Reading a nanobody interface on a Paenibacillus ABM domain

The target is an ABM domain-containing protein from Paenibacillus, and the chain shown may be just one domain of it.

Target sequence: MKLCMEVVSYRLKQEVSTETFMGHVNQLQKALNEVTGFVKREVFFNTEKGVWVEIVEWESPEAAKQGEAKIMQETFMVEAMALIDESTIQMHMVKQVV

The binder is a nanobody (VHH) of 124 residues.

Starting sequence: QVQLQESGGGLVQAGESLRLSCAASGGTISNYAMGWFRQAPGKEREFVASISRIGGNTYAMDFVKGRFTISRDNSKNTLYLQMNSLKPEDTAVYYCAALDFLFWFEDDDLYDYWGQGTQVTVSS

Predicted complex (target, then binder):
């Protein structure tokens, strides 16, 4: 049974290229691989709608909270968040049913 | 360390409305995901509604959906809960809480800062 999964969708600010943003996607992946309680991250992009979708699995809600707190201290993360159109961010905490 | 203080509770008749306020000091509410919880006598504290730190997304439990609306005013450093069409079952102490996380959880054990609560009593 999956313990804790986040599904986040967002669009980038209009002037931001996919190529520029991919650098930040990869930086975050390297950082997450070192975070206690991180399990898995999958990143998807819909080219027609310009929508990014991330699915992040943590061992527990506590691990997600602690891991995010650690990651949000990083300068590269502040830079990445500045590229996202905050008004488009949606998040759901979900369980796998099949 | 943010301090939270609820106000706006009271005694009302079924069907009436109340707006609760949660004033923050010692910290800025835009730095937190914020939530409202309630606790009726003899029951466990339960999640009511939330607003995420980023994106401003709101969520409300089904038992209050369409009746309660969470919002915040960053210029006043204040969180609100607009409660419409109140029912006797809504009688409880209402708490606001702050969570150092981008989004929200329903689990009250994860929230970092809590107000002292404000009593809402709905008579039939």
């Amino acid at each position: 049974m999956k313990l804790c999964m986040e599904v986040v969708s967002y669009r980038l600010k209009q002037e931001v290229s996919t190529e520029t943003f991919m650098g930040h996607v990869n930086q975050l992946q390297k950082a997450l691989n070192e975070v206690t309680g991180f399990v898995k991250r999958e990143v998807f992009f819909n080219t027609e709608k310009g929508v990014w979708v991330e699915i992040v699995e943590w061992e527990s809600p506590e691990a997600a909270k602690q891991g995010e707190a650690k990651i949000m201290q990083e300068t590269f993360m502040v830079e990445a968040m500045a590229l996202i159109d905050e008004s488009t961010i949606q998040m759901h905490m979900v369980k796998q049913v099949v | 360390q943010v301090q939270l203080q609820e106000s706006g509770g009271g005694l009302v008749q079924a069907g009436e409305s109340l707006r609760l306020s949660c004033a923050a000091s010692g910290g800025t509410i835009s730095n937190y995901a914020m939530g409202w919880f309630r606790q009726a006598p003899g029951k466990e504290r339960e999640f009511v509604a939330s607003i995420s730190r980023i994106g401003g997304n709101t969520y409300a439990m089904d038992f209050v959906k369409g009746r309660f609306t969470i919002s915040r005013d960053n210029s006043k450093n204040t969180l609100y809960l607009q409660m419409n069409s109140l029912k006797p079952e809504d009688t409880a102490v209402y708490y606001c809480a702050a969570l150092d996380f981008l989004f929200w959880f329903e689990d009250d054990d994860l929230y970092d800062y809590w107000g002292q609560g404000t009593q809402v009593t709905v008579s039939s």

Numbering runs sequentially along each chain, without an antibody scheme. The target's site combines a charged helical face (P61, E62, A64, K65, E68, M72) with a neighboring stretch of loop and strand from I89 to M93. The starting nanobody covers it mainly with CDR3, while CDR2 reaches E86 and I89.

All structures and binding effects here are computed, not measured, and reflect how a structure predictor judges the interface. Each trial mutates the nanobody and is compared with the reference, the best design up to that point.

1. What does N57T + F101R + L110Q do? Predicted binding is reduced. In the reference, CDR2's N57 hydrogen-bonds to the backbone of target I89. In CDR3, F101 lies against target A64, K65 and E68, and L110 against P61 and E62. The variant has no reliable pose. Making two greasy side chains polar may be costly, but the mutations cannot be judged separately.

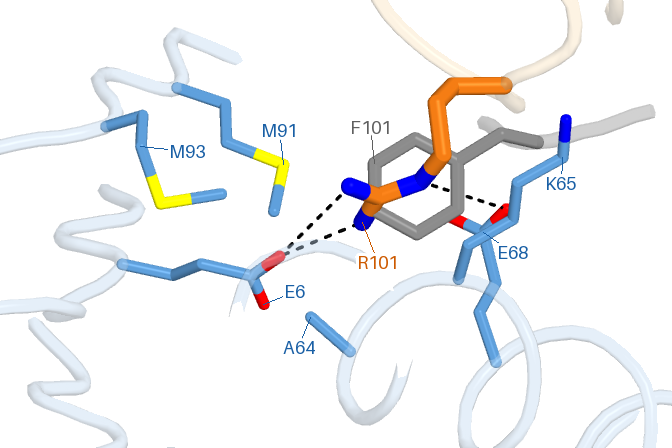
F101R near target A64, K65 and E68, with the old side chain gray, the new one orange and target residues blue. These views use one predicted model apiece and draw its polar contacts as dashes; the text counts only contacts that most of the models share.

2. How does L102G, in CDR3, fare? It is favored by the calculation and becomes the reference. The leucine packs on target E68 and M72 and makes a backbone hydrogen bond to E68, whereas glycine only grazes E68 and M91. The pose shifts: binder R53 gains a salt bridge with E68, I54 leaves E86 for Q90 and M91, and N57 loses its bond to I89. Removing the leucine may let the nanobody settle into a better fit.

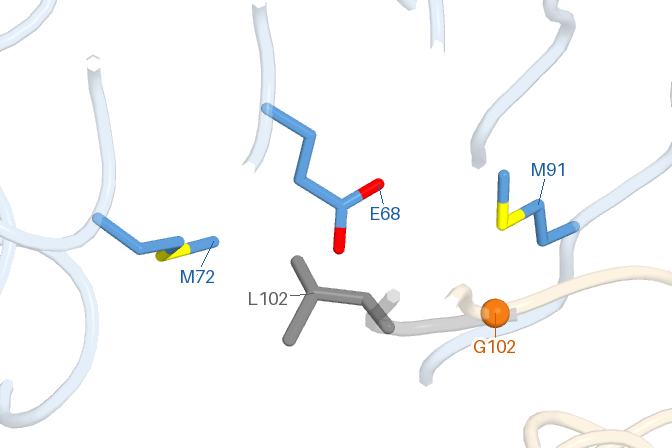
L102G with target E68, M72 and M91.

3. What about L99R + F101P + F103Y + L110I, all in CDR3? Predicted affinity is far lower, and no pose can be trusted. In the reference, L99 rests on target K65, F101 spans helix and strand, F103 covers M91 to M93, and L110 meets E62 and K65. Arginine beside a lysine could be repulsive, and proline both removes an aromatic ring and constrains the loop, though neither is tested alone.

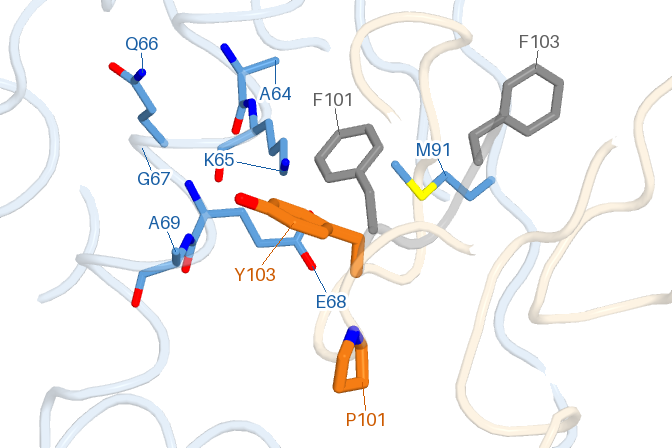
F103Y and F101P overlaid on the reference pose, near target A64 to A69 and M91.

4. Does S52A + F103G change anything? Predicted binding is essentially unchanged, so the reference stays. A52, in CDR2, brushes target M91, and G103 gives up most of the phenylalanine's packing on the strand. Neighbors appear to compensate: N57 meets M91, W104 meets H92, and G102 hydrogen-bonds through its backbone to E68. Meanwhile I54 slips off Q90 and M91, and F101 off M91.

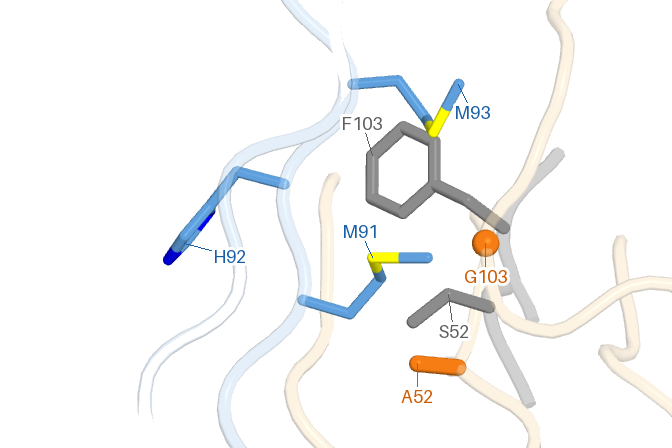
F103G and S52A beside target M91, H92 and M93.

5. What comes of N57S + F103G + D107E? The combination is expected to enhance affinity and is carried forward. Where N57 only skims the strand, S57 packs on target M91 and hydrogen-bonds to its backbone. D107 sits near the like-charged target E62, while E107 packs on P61. Much of trial 4's rearrangement recurs, with W104 now on both M91 and H92. Since F103G brings no net gain in that trial, the new hydrogen bond or eased repulsion may be what helps.

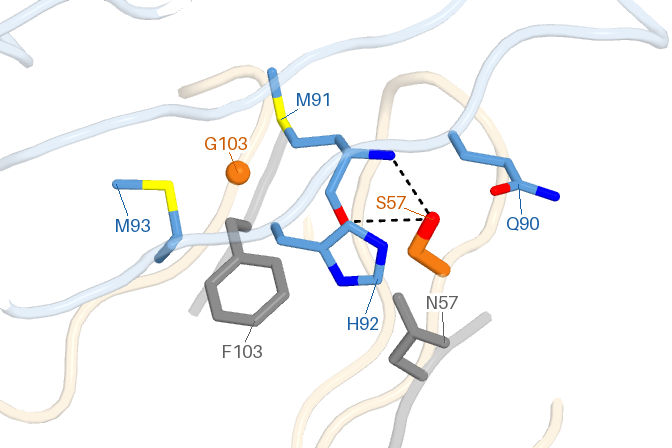
F103G and N57S along target Q90 to M93.

6. What happens with W104R in CDR3? It is strongly disfavored by the calculation. W104 lies across target M91, H92 and M93, and with arginine the complex has no dependable pose. A broad aromatic ring suits this methionine-rich surface, and a flexible, charged chain is probably a poor substitute.

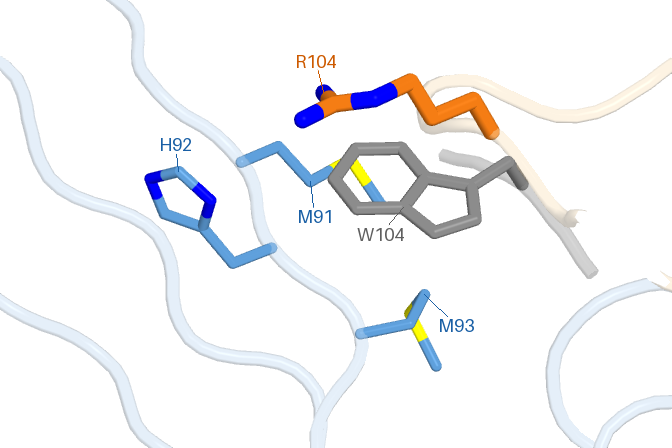
W104R against target M91, H92 and M93.

7. How does CDR3 take F101W + L110F? Predicted binding is sharply reduced. F101 fits among target A64, K65, E68 and M93, while L110 packs on P61 and E62 and makes a backbone hydrogen bond to K65. Both replacements remain hydrophobic, yet the variant's placement is uncertain. One or both may simply be too large.

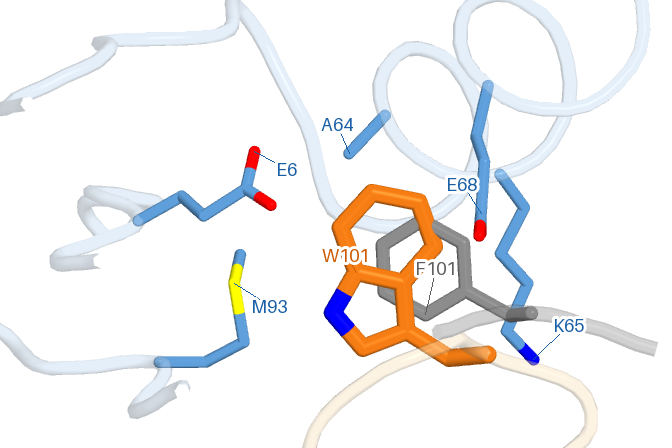
F101W among target E6, A64, K65, E68 and M93.

8. What is the effect of R53K + F101K + F105L + E106Q? The set is predicted to impair binding severely, and it yields no credible pose. In the reference, R53 forms a salt bridge with target E68 and E106 another with target K95, while both phenylalanines pack on the helix. Glutamine gives up a charge, and lysine at 101 would put a positive group near target K65. Any of the changes could contribute.

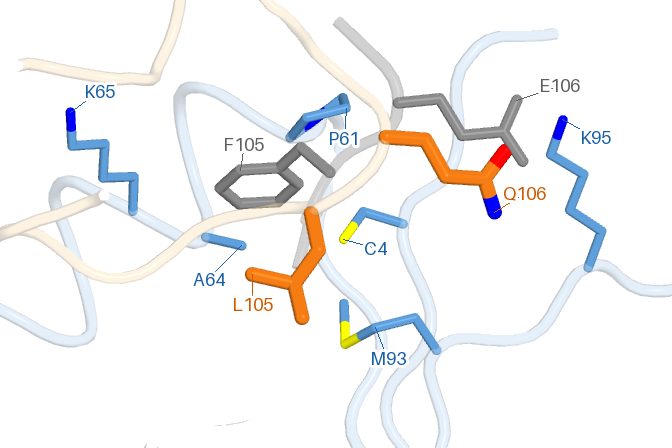
F105L and E106Q overlaid on the reference pose, near target P61, A64, K65, M93 and K95.

9. What does F105W do by itself? Predicted affinity is much lower. This CDR3 phenylalanine sits against target P61, A64 and K65, and the tryptophan variant cannot be placed with confidence. The likely reading is that the larger ring does not fit at this end of the helix.

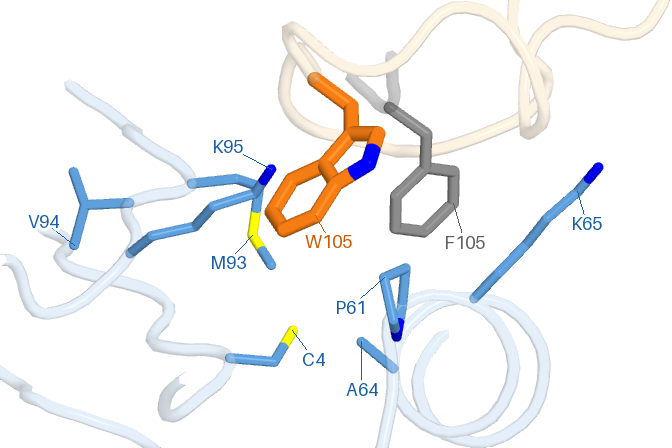
F105W near target C4, P61, A64, K65 and M93 to K95.

10. And F105L by itself? Predicted binding is about the same, and the reference keeps its phenylalanine. Leucine holds on to target P61 but no longer packs on A64 or K65. A medium-sized hydrophobe therefore seems sufficient here, which suggests that F105L alone does not account for trial 8.

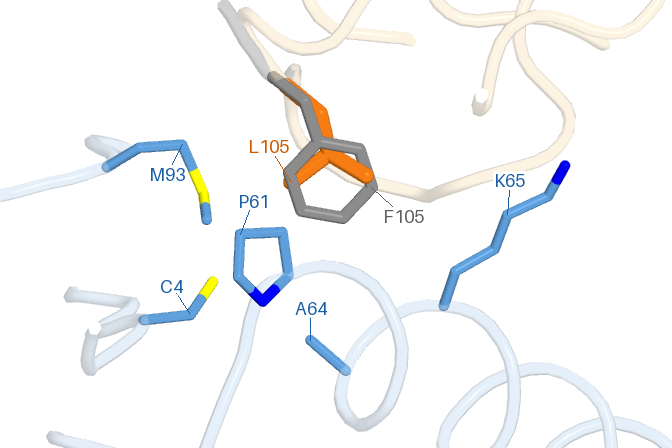
F105L near target C4, P61, A64, K65 and M93.

11. What follows from D112S, late in CDR3? It is expected to reduce affinity. D112 forms a salt bridge with target K65, which the short, neutral serine hardly reaches. F105 picks up packing on M93, apparently not enough to compensate. As a single mutation, this is good evidence for keeping a negative charge opposite K65.

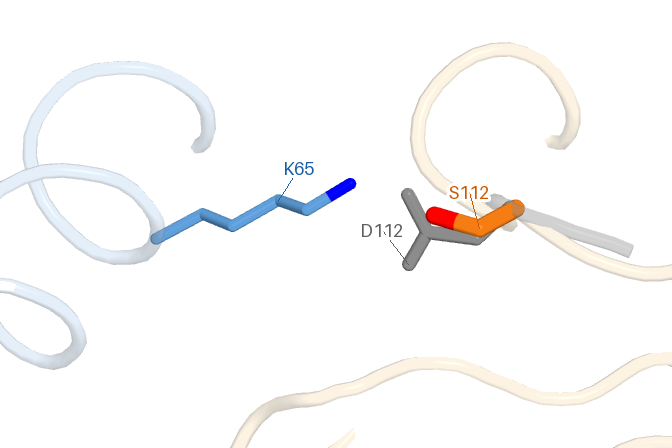
D112S opposite target K65.

12. How does S52A + I54V + D100N + D109H compare? Predicted binding is improved, and all four mutations enter the reference. In CDR3, D109 sits close to target E62, acid against acid, whereas H109 hydrogen-bonds to it. In CDR2, V54 keeps the isoleucine's packing on I89 and adds E86. Position 52 loses a faint touch on M91, and position 100 stays at the fringe of K65. Replacing repulsion with a hydrogen bond is an appealing explanation, though H109 is not isolated.

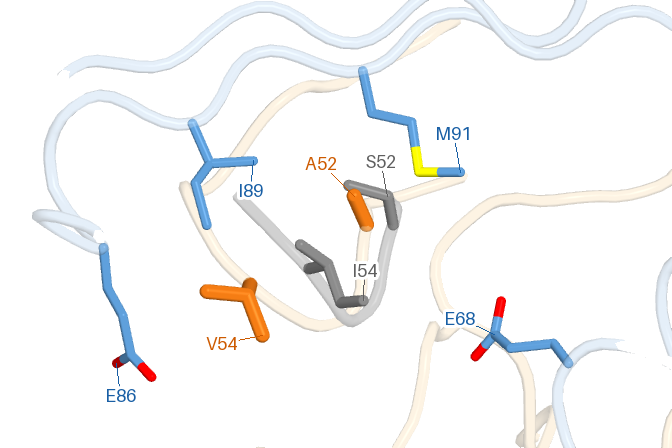
I54V and S52A with target E68, E86, I89 and M91.

13. Does A33G, in CDR1, matter? Predicted affinity holds roughly level, and the mutation is not kept. Neither alanine nor glycine makes lasting contact with the target, so losing the methyl group removes no direct interaction.

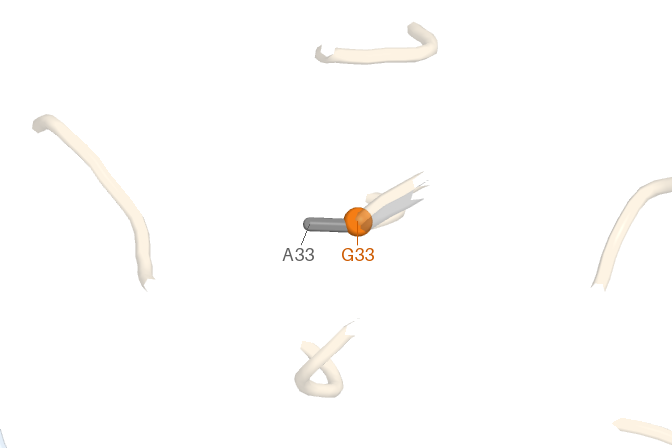
A33G, with no target residue close enough to draw.

14. What results from G55S + F101Y + G102Q + L110F? The calculation heavily disfavors it and finds no convincing pose. In the reference, CDR2's G55 skirts target E86 and I89, G102 bonds to E68 through its backbone, and F101 and L110 lie against the helix, with F101 also reaching E6 and M93. Every replacement adds bulk, so crowding is plausible, but its source is unresolved.

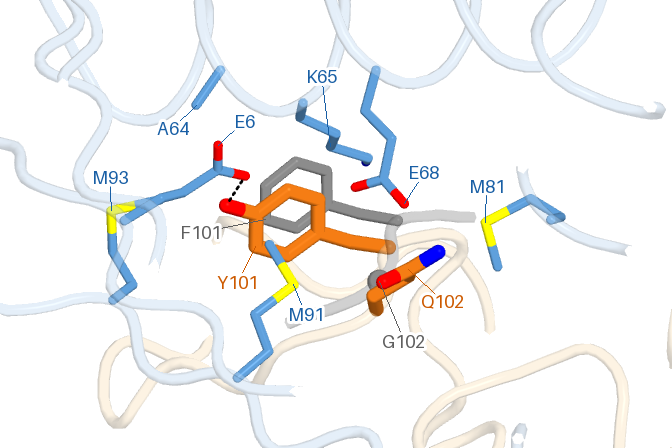
F101Y and G102Q near target E6, A64, K65, E68, M91 and M93.

15. What about G55M alone? Predicted binding is greatly reduced. Methionine packs on target S87, T88 and I89, a loop the glycine only brushes, and E107 gains packing on P61. However, S57 loses its packing on M91, and W104 comes away from M91 and H92. The added side chain seems to prop the nanobody off the strand, trading central contacts for peripheral ones.

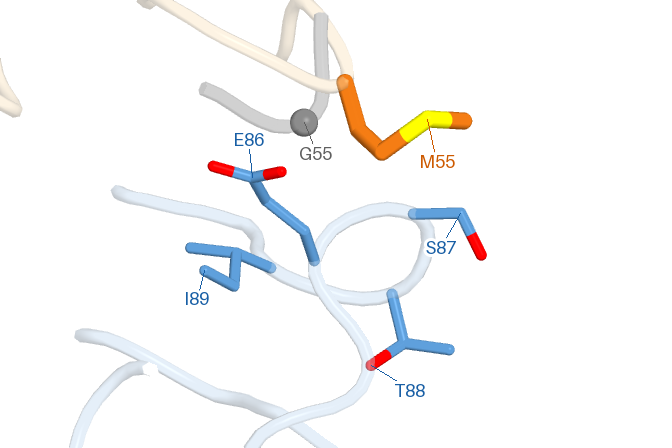
G55M beside target E86, S87, T88 and I89.

16. Where does R53Q + L99K + E107S lead? Predicted affinity drops steeply, with no trustworthy pose. Glutamine cannot reproduce R53's salt bridge with target E68, and lysine puts a positive charge where L99 rests on target K65. E107 only grazes P61, so the first two mutations are the likelier causes.

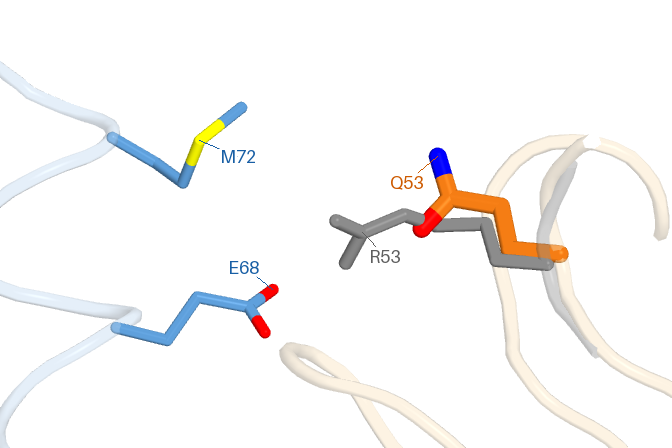
R53Q overlaid on the reference pose, near target E68 and M72.

17. What does N31G + A33G do in CDR1? The pair is predicted to improve binding and becomes the reference. Neither position contacts the target consistently, before or after, so the contacts do not explain the gain. Because A33G alone is neutral, N31G or the combination appears responsible, perhaps through loop shape.

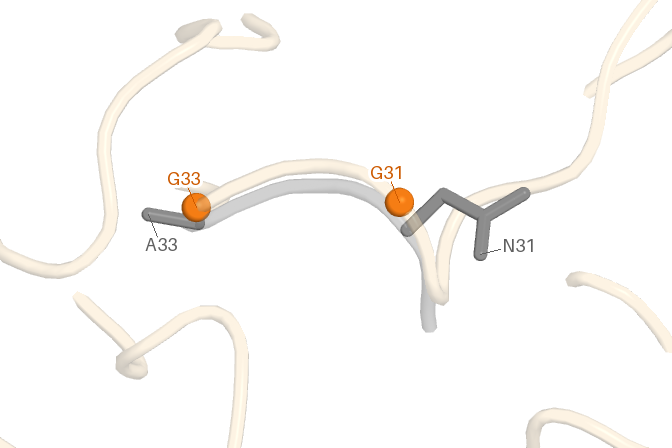
N31G and A33G, with no target residue close enough to draw.

The design from trial 17 is the best overall. It carries N31G + A33G + S52A + I54V + N57S + D100N + L102G + F103G + D107E + D109H. Its modelled interface is confident, and its predicted binding is far better than that of the starting nanobody.

Final sequence: QVQLQESGGGLVQAGESLRLSCAASGGTISGYGMGWFRQAPGKEREFVASIARVGGSTYAMDFVKGRFTISRDNSKNTLYLQMNSLKPEDTAVYYCAALNFGGWFEEDHLYDYWGQGTQVTVSS

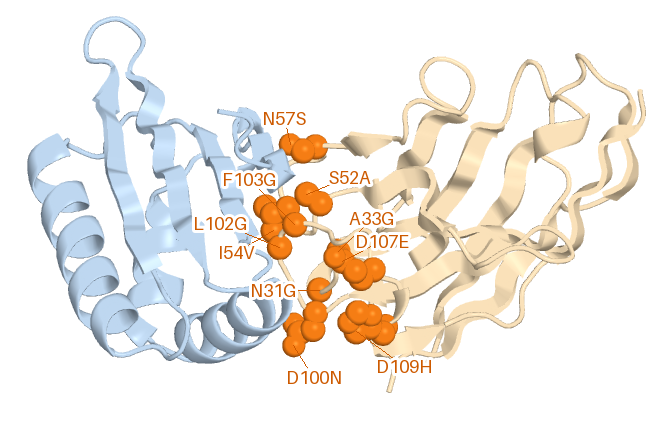
The final complex, with the target pale blue, the binder pale orange and side chains that differ from the start as orange spheres.

So what does this target want? The predictions favor hydrophobic side chains of the right size across its helix and strand. Binder W104 covers target M91 to M93, F101 links the helix to M93, and phenylalanine or leucine at 105 rests on P61. L99 packs on K65, and L110 on P61 and E62. Every variant altering 99, 101 or 110 fares worse, though always with other mutations present.

Around that core, the predictions favor matched polar partners: binder D112 for target K65, R53 for E68, and H109 for E62. Small residues complete the fit, with S57 bonding to the M91 backbone, G102 to E68, and A52 and V54 packing on M91 and I89 respectively.

The calculations argue most directly against arginine at 104, tryptophan at 105, methionine at 55 and losing the acid at 112. More tentatively, they favor keeping acids away from target E62, positive charges away from K65, and extra bulk out of binder positions 101, 102 and 110.